Student: What is the target, and where does the binder sit on it?

Tutor: It is an antibiotic biosynthesis monooxygenase from Bacillaceae. The site spans several strands, an adjoining helical patch and nearby loops. All the complexes here are modelled, so structures and binding outcomes alike are predictions rather than measurements.

Student: The target sequence is: MNIYLASGTFDFLVKKYAKQIDQQSLIAMQVYGDENAVLLHETSGPSIFAAPRKYETVFDKGDFSDKKYAVMNHIPVTDEHKPLFEQNIKRSLEQIDSQISTYRFIRPLKGDTYIILSVWAERKDFIIWKQKNSTLDSPITGDPTNGGIFQHAMFNGKAYLLELTISS

The starting design, an 88-residue minibinder, is: GPPELESQEEIARYYSPRDVKAAYEYLARRLAAAGNPRYAEQVRAALQRFRETNDKALGIMFFLFLYGRFKRQLGGLTLAEIFEEVRQ

Modelled complex:
């Protein structure tokens, strides 16, 4: 299964892909409190986007039905560390599996940045979970490669966290 | 006329990775000149990450997020104006 991502302003992207969003072929997500958006296409086939970010699913659970909030954790990993990183993340996700109904652990087809996508019924469910699970090395909100102090610092660290509302 | 440059796809269609890196540099310079050196440093850190990954799509995504976050500090500077400047 592949995941393809396209980024841009919400108003522009939802206008451009209105038909596919209406047909539920795409998931439209707006960055929380921001004009920017990420569109997601999950398929076994090719992307409908002209120039997507391209990923393959390593480990996953659930679907997007009735979900309103997403958290995308971007984690760069050097090639030499990728096999161990994937094993560690699978184990970490298995340890918290009962706490999260929907997630996608996705490997880049090109480049070094993995995404761990977690999907929540509502924002409040994520906030409650986060308050109970405040580790800096969390695969959901932290940096499991031990660089997690930058996940909420303005793109100047190794990991980068996006919080998004799912449009319906 | 020129296309709307409000997505990663539209920017990728017309501009090279070199152009996007130049756009980062220009954005950082404009933020510093406007009295926002900390914002400029965040843009330069993201540029350094883009240089390391050489991932065009991801580099453009972060550029769009940084521009959107800081554009209020730039007196109405548009994406079209930034990319016209760097084409030179």
């Amino acid at each position: 299964m592949n995941i393809y991502l396209a980024s841009g302003t919400f108003d522009f992207l939802v206008k451009k892909y209105a038909k596919q969003i209406d047909q539920q072929s795409l998931i439209a997500m707006q960055v929380y409190g921001d004009e920017n958006a990420v569109l997601l296409h999950e398929t076994s086939g090719p992307s409908i986007f002209a120039a997507p970010r391209k990923y393959e699913t390593v480990f996953d659970k659930g679907d997007f039905s009735d979900k309103k909030y997403a958290v995308m954790n971007h984690i760069p990993v050097t090639d030499e560390h990728k096999p161990l990183f994937e094993q560690n993340i699978k184990r970490s996700l298995e340890q918290i599996d009962s706490q999260i109904s929907t997630y996608r652990f996705i490997r880049p087809l090109k480049g070094d940045t993995y995404i761990i996508l977690s999907v929540w019924a509502e924002r409040k469910d994520f906030i409650i979970w986060k308050q109970k699970n405040s580790t800096l090395d969390s695969p959901i909100t932290g940096d499991p490669t031990n660089g997690g102090i930058f996940q909420h610092a303005m793109f100047n660290g190794k990991a980068y966290l996006l919080e998004l509302t799912i449009s319906s | 006329g020129p296309p709307e440059l409000e997505s990663q796809e539209e920017i990728a269609r017309y501009y090279s990775p070199r152009d996007v890196k130049a756009a980062y540099e220009y954005l950082a310079r404009r933020l510093a000149a406007a009295g926002n050196p900390r914002y400029a440093e965040q843009v330069r850190a993201a540029l350094q990450r883009f240089r390391e990954t050489n991932d065009k799509a991801l580099g453009i995504m972060f550029f769009l997020f940084l521009y959107g976050r800081f554009k209020r500090q730039l007196g109405g500077l548009t994406l079209a104006e930034i990319f016209e400047e760097v084409r030179q």

Are the binder substitutions leucine 58 to glutamate and phenylalanine 65 to methionine predicted to outperform this start?

Tutor: Yes, the pair outperforms it and becomes the running best. Both lie in the binder's fourth helix. Leu58 rests against target Thr113, which Glu58 only grazes. Met65 keeps target Asn36 but trades Tyr160 and Leu162 for Phe155. Flexible methionine may fit this surface more easily, though neither substitution can be credited alone.

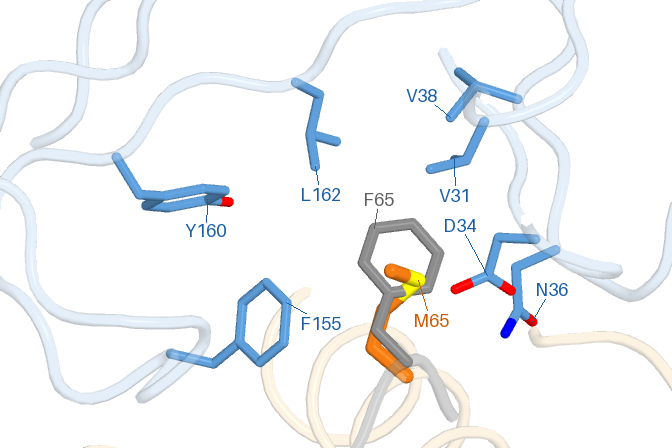
Phenylalanine 65 to methionine near target Asn36, Phe155 and Tyr160, with the old side chain gray, the new one orange and target residues blue. The close-ups each come from a single predicted structure, whose polar contacts are dashed; the discussion ignores those that don't recur across predictions.

Student: Does alanine 57 to proline enhance predicted binding?

Tutor: Yes, and it joins the running best. Either residue merely brushes target Ala51, Pro52 and Arg53, so direct contact explains little. Proline often suits the beginning of a helix and may steady the fourth helix here.

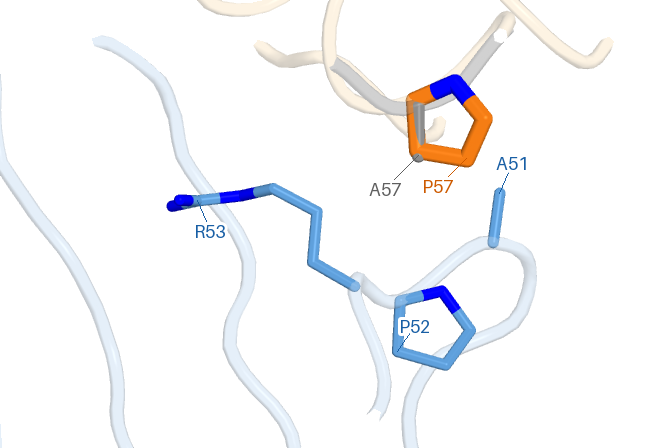
Alanine 57 to proline beside target Ala51, Pro52 and Arg53.

Student: Are glutamine 8 to methionine and leucine 66 to isoleucine likely to hurt the interaction?

Tutor: Yes, they likely hurt it badly. In the first helix, Gln8 hydrogen bonds to the backbone of target Ser7 and Ala51. Met8 keeps only the backbone-to-backbone bond with Ser7. Ile66 meets target Phe155 as leucine does, but its branching is less comfortable in a helix. Either could contribute.

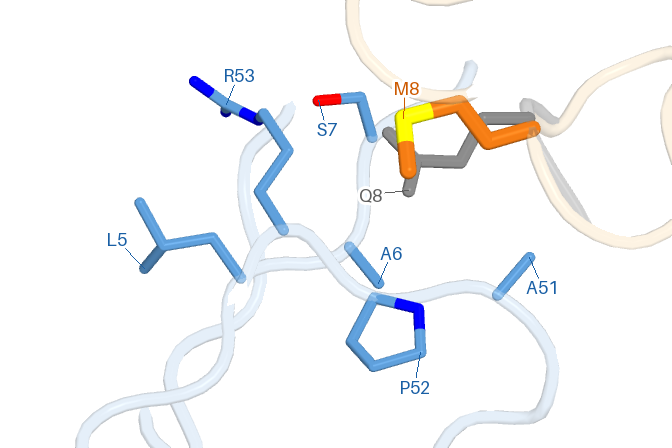
Glutamine 8 to methionine near target Ser7, Ala51 and Pro52.

Student: Does glutamate 6 to asparagine outperform the running best?

Tutor: No, it is predicted to underperform. Glu6, in the binder's opening loop, holds target Thr9 through both backbone and side chain and leans on Phe12. Asn6 loses the side-chain hydrogen bond and packing with Thr9, and the binder shifts. Glutamate's reach and charge probably both help.

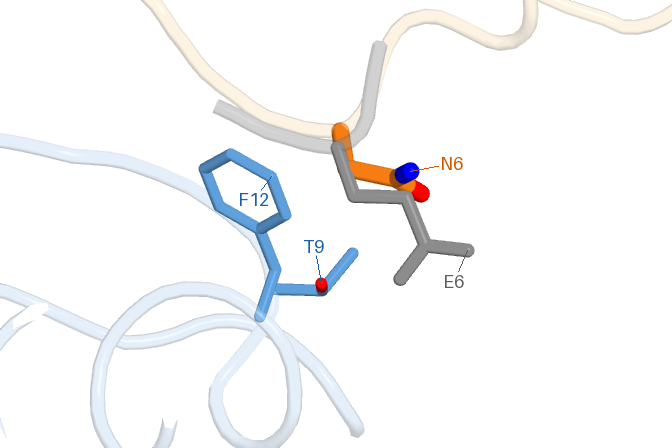
Glutamate 6 to asparagine beside target Thr9 and Phe12.

Student: Do glutamate 6 to glutamine and proline 57 to isoleucine enhance binding?

Tutor: No, they reduce predicted binding. Gln6 is long enough to keep the packing on target Thr9, yet also loses the side-chain hydrogen bond. Ile57 makes fuller contact with target Arg53 but gives up proline's rigidity. The result fits a preference for glutamate at 6 without isolating it.

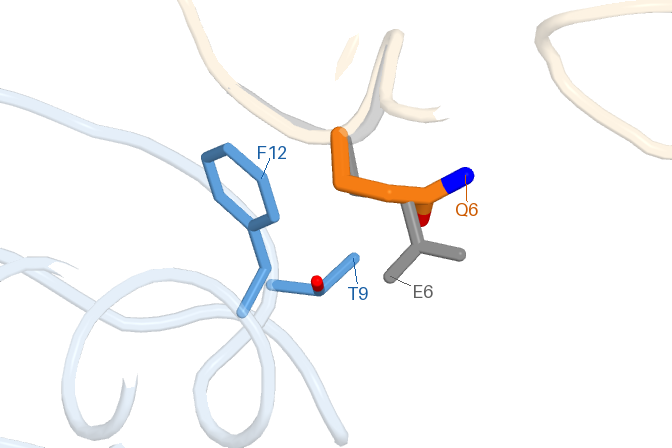
Glutamate 6 to glutamine beside target Thr9 and Phe12.

Student: Is arginine 69 to lysine likely to hurt?

Tutor: Yes, it likely does. From the fourth helix, Arg69 hydrogen bonds to the backbone of target Ala153, whereas Lys69 just skims Met154. Both are positive, so arginine's longer reach and extra donors seem to matter.

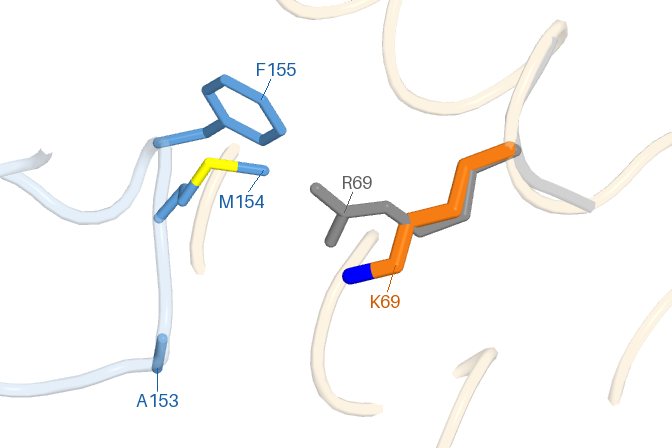
Arginine 69 to lysine near target Ala153, Met154 and Phe155.

Student: Do glutamate 9 to arginine and alanine 45 to phenylalanine outperform the running best?

Tutor: No, they are predicted to do far worse, with no reliable placement on the target. Glu9, in the first helix, forms a salt bridge with target Lys16 and hydrogen bonds to Tyr17 and the Ala50 backbone. Arginine would bring positive charge toward that lysine. Phenylalanine also adds bulk in the third helix, where Ala45 grazes target Asn156.

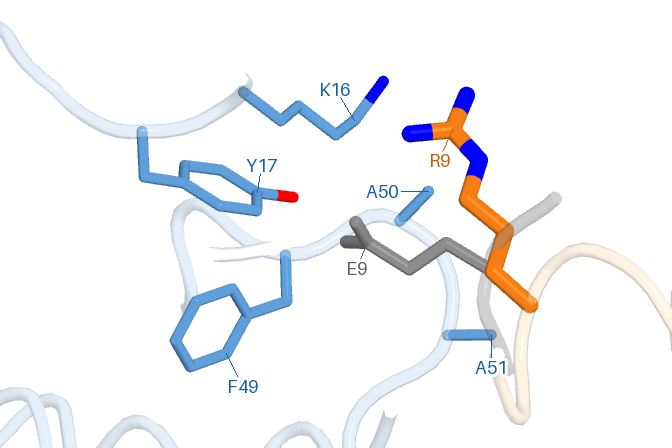
Glutamate 9 to arginine near target Lys16, Tyr17 and Ala50.

Student: Do serine 7 to tyrosine and methionine 65 to tryptophan enhance binding?

Tutor: No, predicted binding drops sharply, and the complex has no trustworthy arrangement. The binder's loop residue Ser7 lies against target Phe12, and Met65 against target Val31, Asn36 and Phe155. Large rings may crowd either spot.

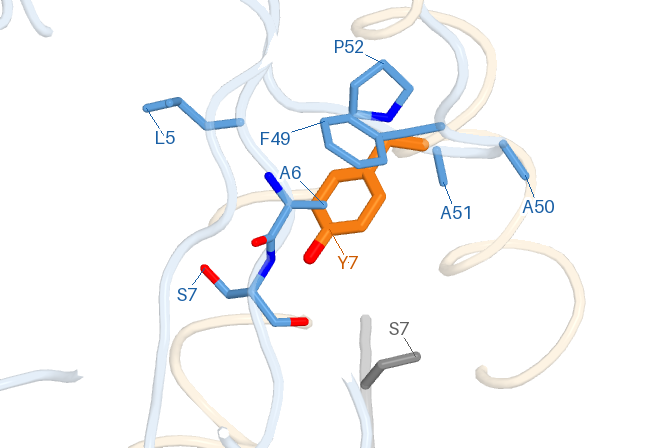
Serine 7 to tyrosine, laid onto the earlier design's pose, near target Ala6, Phe49 and Ala51.

Student: Is glutamine 8 to glutamate likely to hurt?

Tutor: Yes, it likely hurts a great deal. Glu8 keeps its bonds to target Ser7 and gains a salt bridge with Arg53, but loses the bond to the Ala51 backbone. Elsewhere, binder Arg49 loses its salt bridge with target Asp112. A charge may be costly so close to the target's backbone, even with a partner nearby.

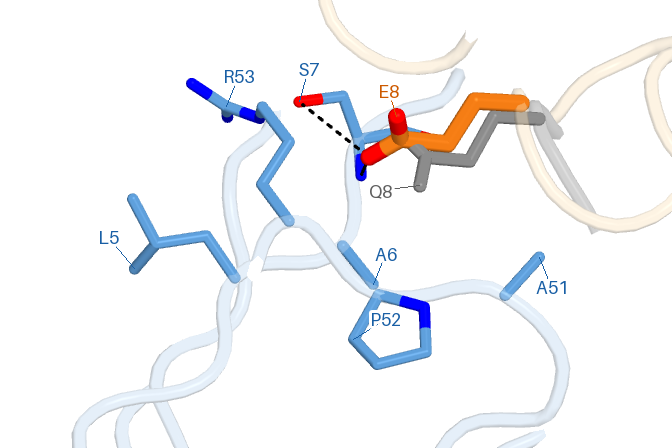
Glutamine 8 to glutamate near target Ser7, Ala51 and Arg53.

Student: Do glutamate 10 to methionine and alanine 46 to tryptophan outperform the running best?

Tutor: No, they fall far below it in the predictions. Met10, in the first helix, keeps glutamate's contact with target Phe12 but cannot form its salt bridge with Lys16. In the third helix, Trp46 meets target Tyr160, whereas alanine meets Phe155. Lost charge, added bulk or both could be responsible.

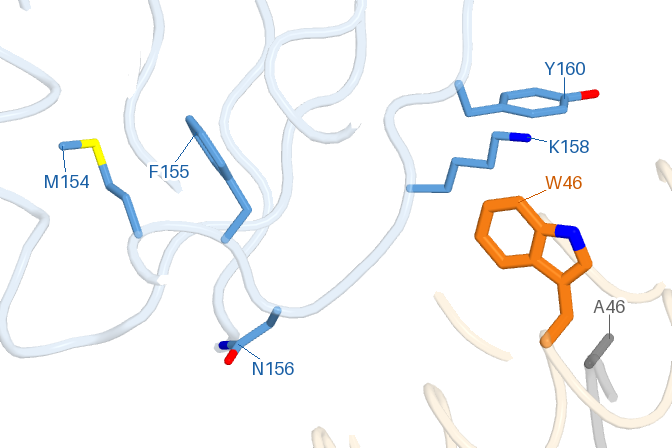
Alanine 46 to tryptophan near target Phe155 and Tyr160.

Student: Do glutamate 9 to alanine and glutamine 42 to asparagine enhance binding?

Tutor: No, they greatly reduce predicted binding. Ala9 has none of glutamate's bonds to target Lys16, Tyr17 and Ala50. The shorter Asn42, in the third helix, loses glutamine's packing on target Met154. Both designs lacking Glu9 fare poorly, suggesting that it is an anchor, although each carries a second substitution.

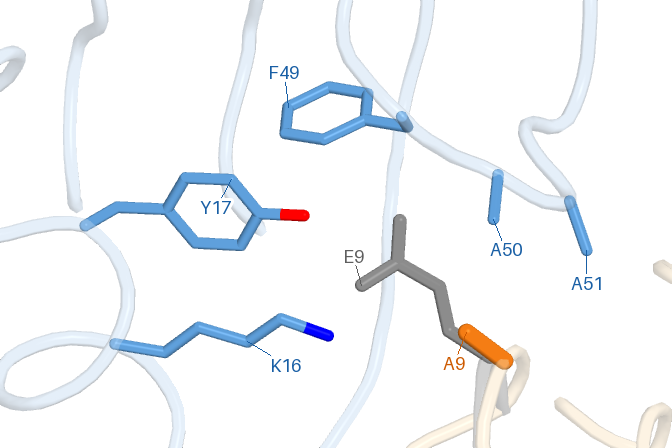
Glutamate 9 to alanine near target Lys16, Tyr17 and Ala50.

Student: Are proline 57 to aspartate and leucine 64 to alanine likely to hurt?

Tutor: Yes, the expected harm is large. Asp57 replaces proline's light contacts with a salt bridge to target Lys110. Nearby in the fourth helix, Ala64 loses Leu64's backbone hydrogen bond to target Asn36, though binder Met65 gains one. Losing proline's stiffness or leucine's bulk may outweigh the new charge pair.

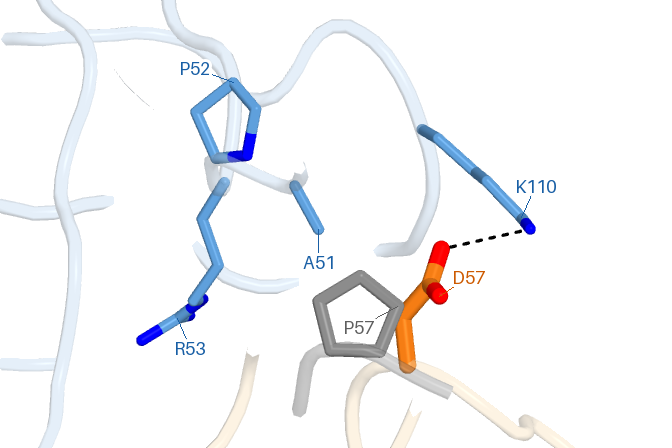
Proline 57 to aspartate near target Arg53 and Lys110.

Student: Do glutamate 6 to arginine and glutamate 10 to aspartate outperform the running best?

Tutor: No, they are predicted to underperform by a wide margin. Arg6 keeps the backbone bond to target Thr9 but loses the side-chain one. Asp10 stays negative yet loses the salt bridge with target Lys16 and scarcely reaches Phe12, presumably because it is too short.

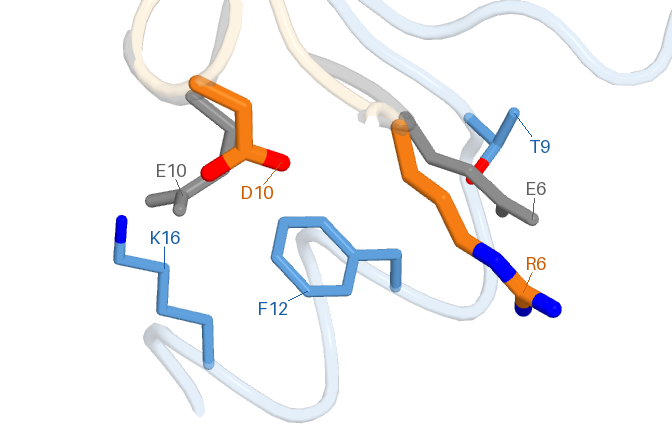
Glutamate 6 to arginine and glutamate 10 to aspartate near target Thr9, Phe12 and Lys16.

Student: Do glutamate 4 to isoleucine and glutamate 6 to phenylalanine enhance binding?

Tutor: No, predicted binding is far poorer, and no dependable pose emerges. Both loop glutamates lie against target Phe12, so hydrophobic replacements might seem suitable. But phenylalanine cannot make the side-chain hydrogen bond to target Thr9, and the loop may depend on its polar character.

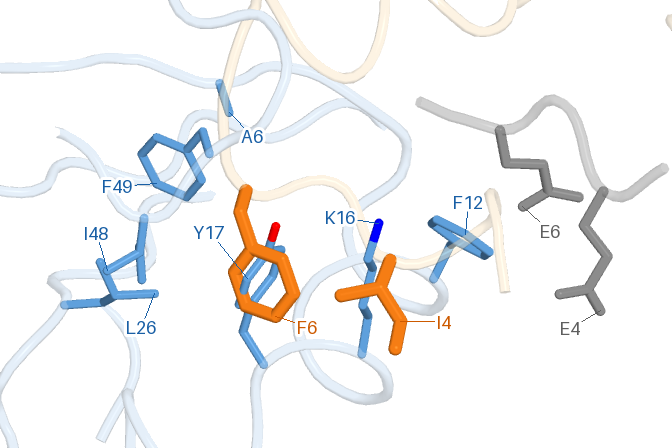
Glutamate 6 to phenylalanine and glutamate 4 to isoleucine, laid onto the earlier design's pose, near target Phe12, Lys16 and Tyr17.

Student: Are alanine 45 to glutamine and phenylalanine 62 to leucine likely to hurt?

Tutor: Yes, they likely hurt severely. Gln45 loses alanine's faint contact with target Asn156 and finds no lasting partner. In the fourth helix, Phe62 touches both target Phe155 and Tyr160, while Leu62 reaches only Tyr160. This aromatic patch may prefer a broad ring, though the two effects cannot be separated.

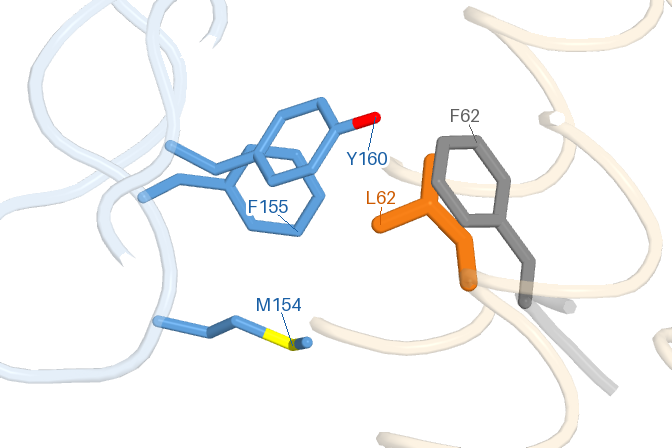
Phenylalanine 62 to leucine near target Met154, Phe155 and Tyr160.

Student: Do alanine 12 to tryptophan and arginine 13 to aspartate outperform the running best?

Tutor: No, they are predicted to do much worse. In the first helix, Trp12 presses on target Ala51, which alanine only brushes, and neither residue at 13 holds a steady target contact. Binder Glu4 and Glu9 lose packing on target Phe12 and Tyr17, respectively, but the contacts don't clearly explain so large a drop.

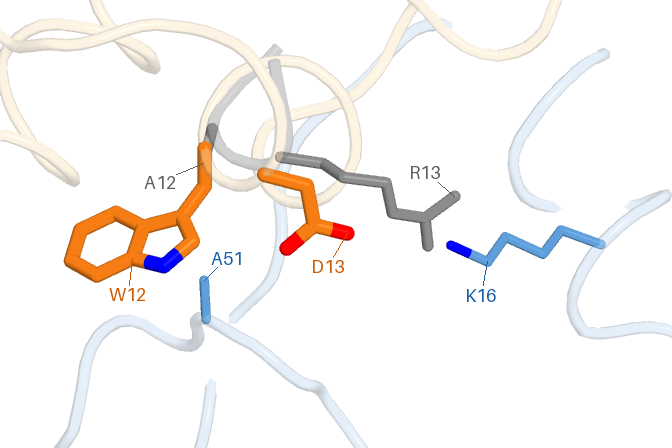
Alanine 12 to tryptophan and arginine 13 to aspartate near target Lys16 and Ala51.

Student: Do glutamine 8 to valine and methionine 61 to phenylalanine enhance binding?

Tutor: Yes, they enhance predicted binding, and both are kept. Val8 gives up glutamine's side-chain hydrogen bonds but retains the backbone bond and packing with target Ser7, so those extra bonds are dispensable in this combination. Phe61, in the fourth helix, keeps methionine's contacts with target Ser7 and Arg53 and adds His74. The ring may cover the strands better, but the binder also shifts, and the credit belongs to the pair.

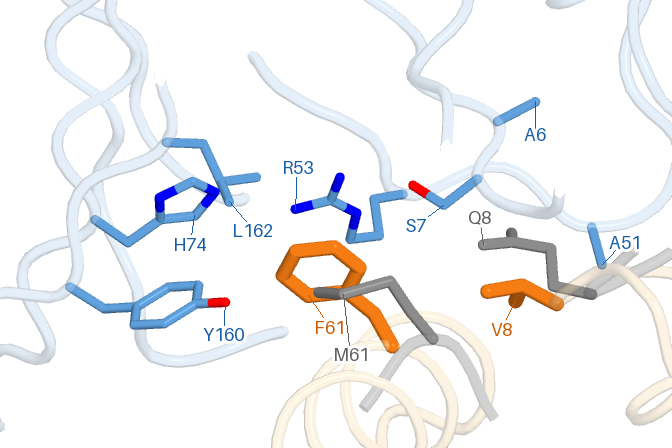
Glutamine 8 to valine and methionine 61 to phenylalanine near target Ser7, Arg53 and His74.

Student: Which design is best overall?

Tutor: That one, carrying Val8, Pro57, Glu58, Phe61 and Met65. It is predicted to bind far better than the start, with a confidently modelled interface. Its sequence is: GPPELESVEEIARYYSPRDVKAAYEYLARRLAAAGNPRYAEQVRAALQRFRETNDKPEGIFFFLMLYGRFKRQLGGLTLAEIFEEVRQ

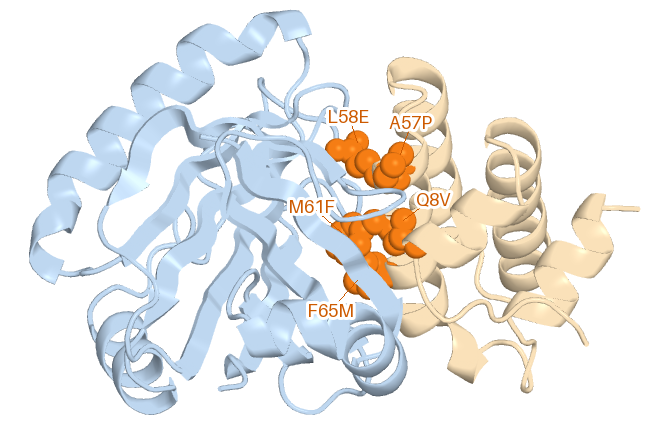
The whole final complex, with the target pale blue, the binder pale orange and side chains that differ from the start as orange spheres.

Student: What does this target want from a binder?

Tutor: The predictions favor glutamates at binder positions 6, 9 and 10, engaging target Thr9, Phe12, Lys16 and Tyr17. They favor backbone pairing from positions 6 and 8 to target Thr9 and Ser7, with a compact, uncharged valine at 8 when Phe61 accompanies it.

In the fourth helix, they favor proline at 57, aromatic rings at 61 and 62, flexible methionine at 65 alongside Glu58, and arginine over lysine at 69. Residues 62, 65, 66 and 69 together cover target Met154, Phe155 and Tyr160. Binder Arg49, never varied, supplies a salt bridge to target Asp112.

The predictions disfavor shortening, neutralizing or reversing the three glutamates, and placing a negative charge at 8. They also disfavor large rings at the small binder positions 7, 12, 45 and 46, although that evidence comes only from paired substitutions. A new salt bridge is not enough if the surrounding fit suffers.